Designing a minibinder for Vibrio vulnificus Crl

This site on the sigma factor-binding protein Crl of Vibrio vulnificus poses a problem of mixed chemistry. Hydrophobic side chains lie among acidic and basic ones, across strands, loops and helices. A binder has to cover nonpolar surface without stripping water from polar groups and leaving them unpaired.

Target sequence: MSEVTNNPTHNRLLAKLRAMGPYLRDPQSKEGLYYFDCLSVCIDDRKSPELREFWGWWMELEATEGGFTANYHIGKYDVEGNWLDLAIPKNALEEVNKTQNCFHLKLVKTLEENFQLSVAYHEQSVEFV

Starting minibinder, 63 residues: QKLEKKLKRAIFILKRYPQNGYLDEDFFEFLEKFLKKVKKSGKFSKETIEYLERKIQYFKEKQ

The two are predicted to dock like this:
């Protein structure tokens, strides 16, 4: 923990991010870099539940001097839980974007209302429709 | 070992599905059946079992 880190503290930030819903993954997160993910839509729901794969997203939220930068990635989560950088079909992109937009609006509101901190997209973040 | 992998997979999915989305009834029926076997096996923590029971109960109450 750095004494030169600006407010809020890591623990106060985690508490608010956890309250947003089941998106934050504590084991993959640390001070200054917070990891979120989401399974947006099932690829084939006719498969047995344990064999299902999903299109979804993950995001790294990096602290900057005036707020945060959000870097989103979309792709496939396979049966083993591995993320694969695969092109998502057009008919699935709508639901992936919907879940991502819903989350992003909550994130922006949470950080602005509680800490007066802004969120910007990372230059390499995925484009939304 | 299959039982453990299947339940671990179900927990992975439960923790990452959107709050406003519903998993289908087949998923929760599958989970209920496996949870009974998991409890009898004695291989999983009480905290994990209670988490799964609460998730199954919330789904049932929203039907």
């Amino acid at each position: 923990m750095s004494e030169v880190t600006n407010n809020p503290t890591h623990n106060r930030l985690l508490a608010k991010l956890r309250a947003m819903g089941p998106y934050l993954r504590d084991p993959q997160s640390k001070e200054g870099l917070y990891y979120f993910d989401c399974l947006s839509v099932c690829i084939d729901d006719r498969k047995s539940p344990e064999l299902r794969e999903f299109w979804g997203w993950w995001m790294e939220l990096e602290a900057t001097e005036g707020g945060f930068t959000a870097n989103y990635h979309i792709g496939k989560y396979d049966v083993e839980g591995n993320w694969l950088d695969l092109a998502i079909p057009k008919n699935a992109l709508e639901e992936v974007n919907k879940t991502q937009n819903c989350f992003h609006l909550k994130l922006v509101k949470t950080l602005e209302e509680n800490f007066q901190l802004s969120v910007a997209y990372h230059e390499q973040s995925v484009e939304f429709v | 070992q299959k039982l453990e992998k299947k339940l671990k997979r179900a927990i992975f999915i439960l923790k990452r599905y959107p709050q406003n989305g519903y998993l289908d009834e087949d998923f929760f029926e599958f989970l209920e059946k496996f949870l009974k076997k998991v409890k009898k096996s004695g291989k999983f923590s009480k905290e994990t079992i209670e988490y799964l029971e609460r998730k199954i109960q919330y789904f049932k109450e929203k039907q």

Every structure and binding effect described here is computed rather than measured. Each variant is made from, and compared with, the best design so far, called the baseline.

1. In which direction does Y17F, in a binder loop, push binding? Prediction: Sharply upward. The starting design has no reliable bound position, whereas this variant docks with Phe17 grazing target Pro22 and Tyr23. Removing the hydroxyl may make the ring easier to bury, although such light contacts hardly explain so large an effect. This variant becomes the baseline.

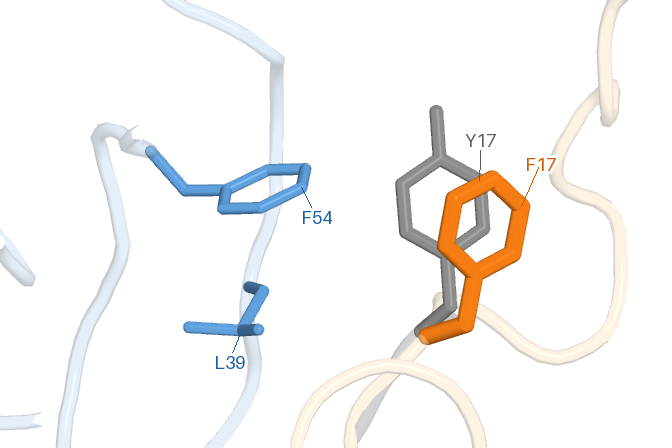
Y17F beside target Leu39 and Phe54, with the old side chain gray, the new one orange and target residues blue. These views use one predicted model apiece and draw its polar contacts as dashes; the description keeps to bonds found in a majority of the models.

2. Sort the combination of R9Y and I13V in helix 1 and E61S in helix 3 into one of three bins: stronger binder, weaker binder, or no change. Prediction: Much weaker binder. Binder Arg9 hydrogen-bonds to the backbone of target Arg52, Asp78 and Val79. Tyr9 bonds to the backbone of Pro49 and Arg52, giving up the links to Asp78 and Val79. Val13 keeps isoleucine's contacts with target Leu39 and Phe54, and position 61 has no lasting contact either way. Losing arginine is the likeliest cause, but this variant does not isolate it. The baseline stays.

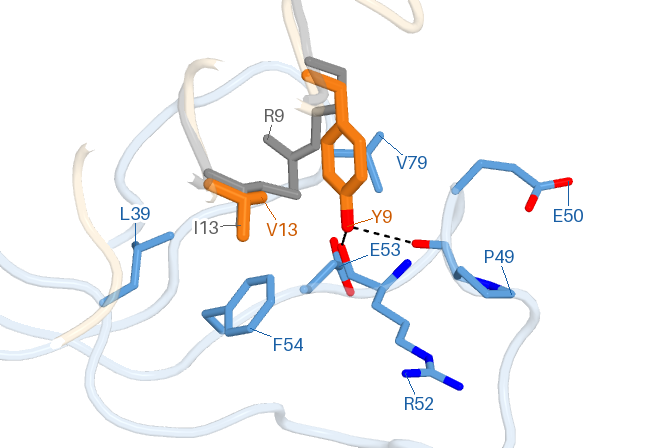
R9Y and I13V among target Leu39, Pro49, Glu50, Arg52, Phe54 and Val79.

3. Does a variant with K6A and A10M in helix 1 and F17L and Q19D in the loop gain or lose affinity? Prediction: Neither; affinity is about the same. Met10 adds packing against target Pro49 and Glu50, and Asp19 adds a salt bridge to target Lys106. Meanwhile, Ala6 loses a light touch on Glu50, Leu17 only skims the target, and binder Pro18 leaves target Leu39 and Ser40. Gains and losses may cancel, and none of the mutations is kept.

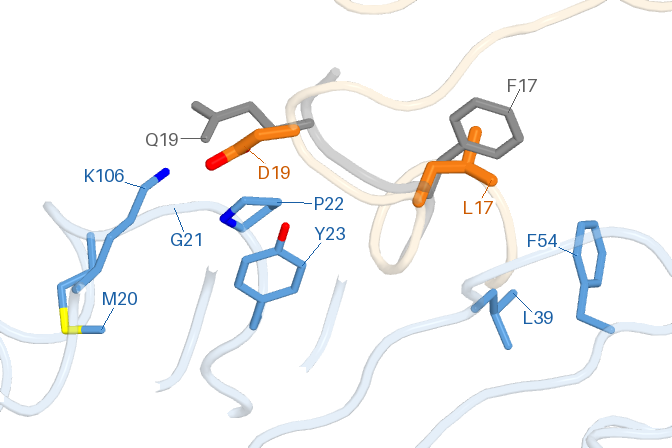
Q19D and F17L near target Pro22, Tyr23, Leu39, Phe54 and Lys106.

4. Which way do F27Y and F30Y in helix 2, together with E61S in helix 3, push binding? Prediction: Downward. Both rings still rest on target Pro49, Tyr30 still meets target Glu50, and Ser61 makes no stable contact. However, binder Arg9 loses its packing on Glu50 and its hydrogen bond to the backbone of target Val79. The added hydroxyls may disturb the fit around this patch. The baseline is retained.

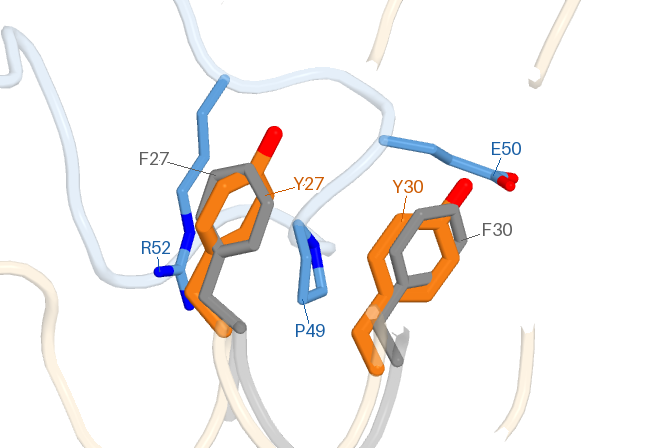
F30Y and F27Y beside target Pro49, Glu50 and Arg52.

5. Where does R9Y alone belong: stronger binder, weaker binder, or no change? Prediction: Much weaker binder. With this helix 1 mutation, the design can no longer be placed reliably on Crl. Arginine's guanidinium group can donate hydrogen bonds to several backbone carbonyls at once, which tyrosine's hydroxyl cannot. Its bridge from target Arg52 to Asp78 and Val79 therefore looks like an anchor. Arg9 stays.

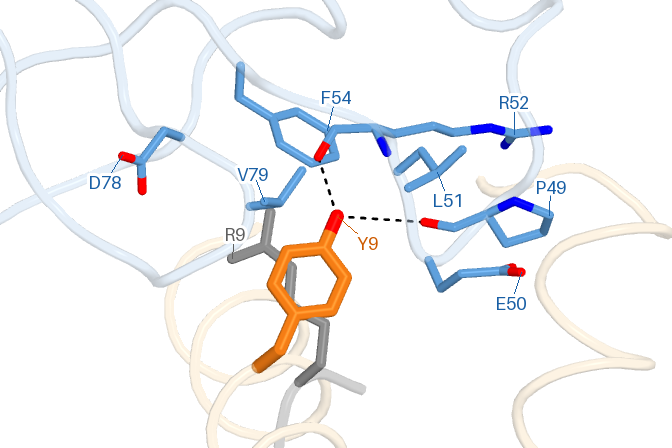
R9Y among target Pro49, Glu50, Arg52, Asp78 and Val79.

6. Tell me whether a variant with F12W and K15E in helix 1 and G21Y and Y22K in the loop gains or loses affinity. Prediction: It gains affinity. Trp12 keeps phenylalanine's contacts with target Leu39 and Gly81 and also reaches Tyr77. Tyr21 brushes target Ser40, Cys42 and Phe54, where glycine has no regular partner. Glu15 preserves a backbone hydrogen bond to target Arg25, and position 22 remains out of steady contact. Binder Phe17 now sits against Phe54, while Pro18 leaves Leu39 and Ser40. Broader aromatic coverage plausibly helps, though no single mutation can be credited. All four enter the baseline.

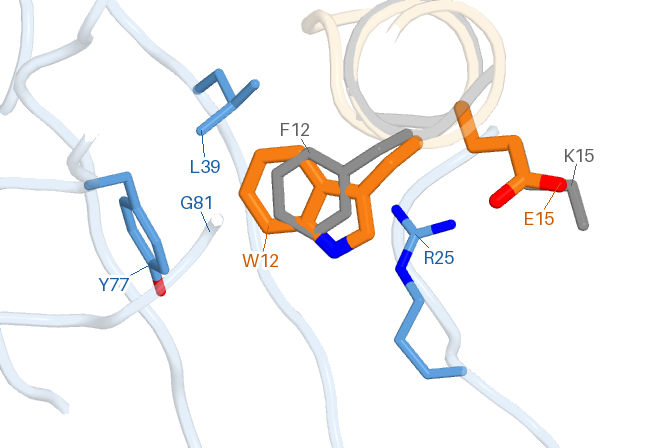
F12W and K15E near target Arg25, Leu39, Tyr77 and Gly81.

7. In which direction do R9Y and W12D in helix 1, with P18V in the loop, push binding? Prediction: Steeply downward. No dependable complex emerges. Besides losing the Arg9 anchor, the variant puts a carboxylate where Trp12 covers target Leu39 and Tyr77, and replaces the proline lying against target Cys38 and Thr99. R9Y may be enough to explain the fall, so the other costs are unknown. The baseline stands.

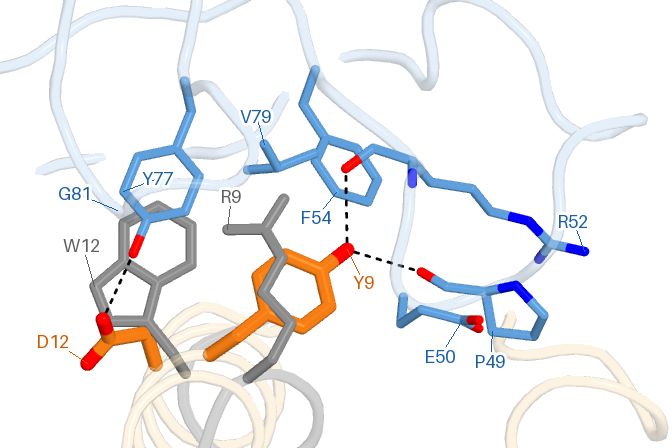
R9Y and W12D among target Glu50, Arg52, Tyr77, Val79 and Gly81.

8. Sort K6F in helix 1, Y21L in the loop and F27E in helix 2, taken together: stronger binder, weaker binder, or no change? Prediction: Much weaker binder. The model finds no trustworthy docking arrangement. In the baseline, Lys6 forms a salt bridge with target Glu50, Tyr21 makes only light contacts, and Phe27 lies against target Pro49. Removing a charge pair while placing a charge at a nonpolar contact could explain the loss. The variant is dropped.

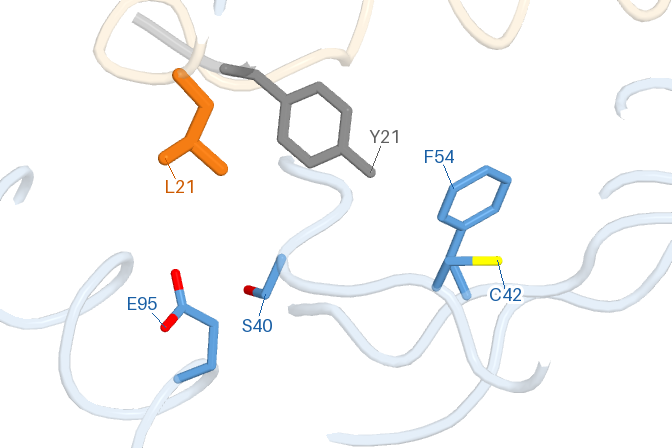
Y21L near target Ser40, Cys42, Phe54 and Glu95.

9. Does F30T, in helix 2, make the binder gain or lose affinity? Prediction: It loses a great deal. Phe30 spans target Pro49 and Glu50, whereas Thr30 reaches only Pro49. Binder Phe27, Leu31 and Phe34 pick up nearby contacts, but Trp12 loses target Tyr77 and Pro18 loses target Thr99. Threonine is small and poorly suited to helices, so the binder may shift for want of the ring's support. Phe30 is kept.

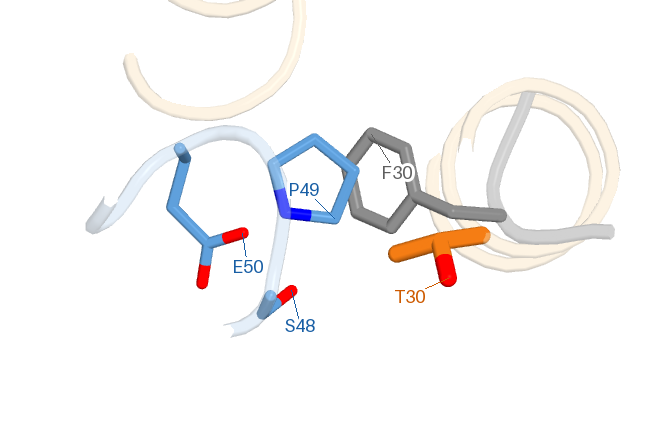
F30T beside target Ser48, Pro49 and Glu50.

10. Which way do I13V in helix 1 and E25K in helix 2 move binding? Prediction: Upward. Val13 meets target Leu39 and Phe54 as isoleucine does, and position 25 has no persistent contact before or after. Elsewhere, binder Lys5 gains a salt bridge to target Glu80. A smaller side chain or a more positive charge might improve the fit, but the contacts do not settle which. Both mutations are carried forward.

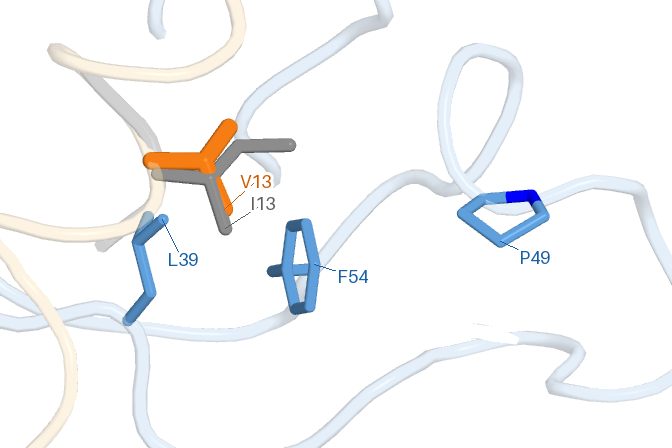
I13V near target Leu39, Pro49 and Phe54.

11. Choose a bin for the loop mutation Y21M: stronger binder, weaker binder, or no change. Prediction: Essentially no change. Flexible Met21 settles against target Ser40, Val41 and Phe54, replacing tyrosine's glancing contacts. Yet binder Lys5 loses its salt bridge, and Gln19 loses hydrogen bonds to target Tyr23 and Lys106. Closer packing seems to be offset by the polar losses. The baseline keeps Tyr21.

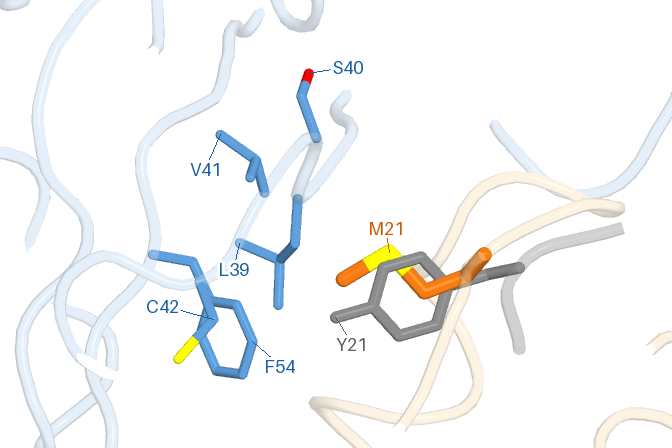
Y21M among target Leu39, Ser40, Val41, Cys42 and Phe54.

12. Tell me whether a variant with L7F and A10M in helix 1 and E29K in helix 2 gains or loses affinity. Prediction: It gains slightly. Met10 reaches target Pro49 and Glu50, which alanine does not, and binder Lys6 and Arg9 add contacts with Glu50. Positions 7 and 29 have no regular target partner in either form. Methionine's reach is a plausible cause, though it is not tested alone and also appears in the neutral variant 3. All three mutations join the baseline.

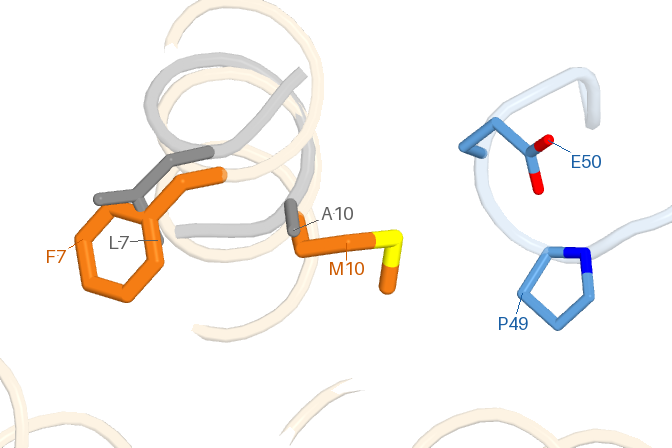
A10M and L7F with target Pro49 and Glu50.

13. In which direction does the loop mutation P18W push binding? Prediction: Downward. Trp18 keeps proline's contacts with target Cys38 and Thr99, adds Tyr23, Cys102 and Phe103, and makes a main-chain hydrogen bond with Leu39. However, binder Val13 parts from Leu39, Lys5 loses its salt bridge, and Lys6 no longer packs against target Glu50. The bulky ring may displace helix 1, or the loop may need proline's rigidity. Pro18 stays.

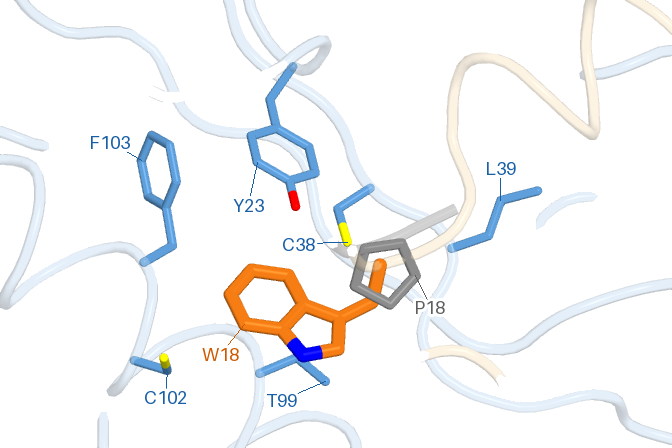
P18W among target Tyr23, Cys38, Leu39, Thr99, Cys102 and Phe103.

14. Sort the loop mutation D24S: stronger binder, weaker binder, or no change? Prediction: No appreciable change. Asp24 pairs with target Arg52 but also sits near the like charge of target Asp45. Ser24 engages neither, and binder Asp26 takes over the salt bridge to Arg52. That replacement and the relief of repulsion may make up for the lost pairing. The baseline is unchanged.

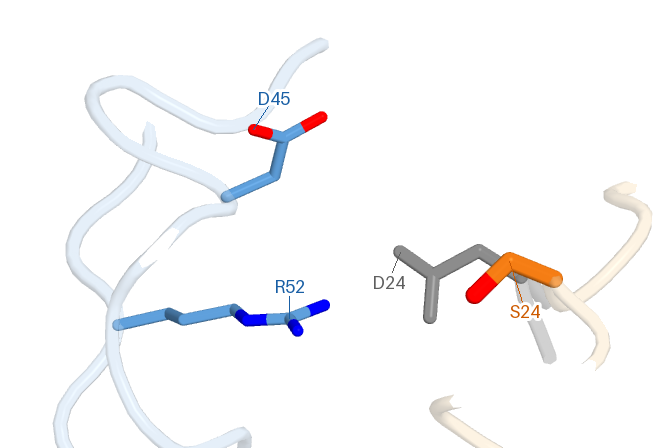
D24S near target Asp45 and Arg52.

The best design overall is variant 12, which is predicted to bind far better than the start, through a confidently modelled interface. It carries L7F, A10M, F12W, I13V, K15E, Y17F, G21Y, Y22K, E25K and E29K.

Final sequence: QKLEKKFKRMIWVLERFPQNYKLDKDFFKFLEKFLKKVKKSGKFSKETIEYLERKIQYFKEKQ

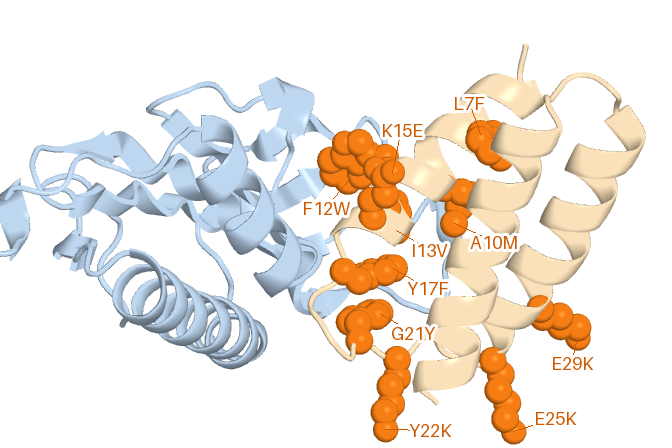
The final complex, with the target pale blue, the binder pale orange and side chains that differ from the start as orange spheres.

The predictions favor a binder anchored by Arg9, which hydrogen-bonds to the target backbone at Glu50, Arg52, Asp78 and Val79. Around target Leu39, Phe54 and Tyr77 they favor hydrophobic side chains: a large aromatic at binder position 12, a compact branched residue at 13, and phenylalanine rather than tyrosine at 17. Binder Met10, Phe27 and Phe30 cover the patch at target Pro49 and Glu50, while Pro18 fits against target Cys38 and Thr99. In the final model, binder Lys5, Lys6 and Arg16 pair with target Glu80, Glu50 and Asp37, respectively.

The predictions disfavor tyrosine at binder position 9, threonine at 30 and tryptophan at 18. Combined mutations also argue, less directly, against acids at 12 or 27 and against paired tyrosines at 27 and 30. Extra local packing does not appear to pay when it costs established contacts elsewhere.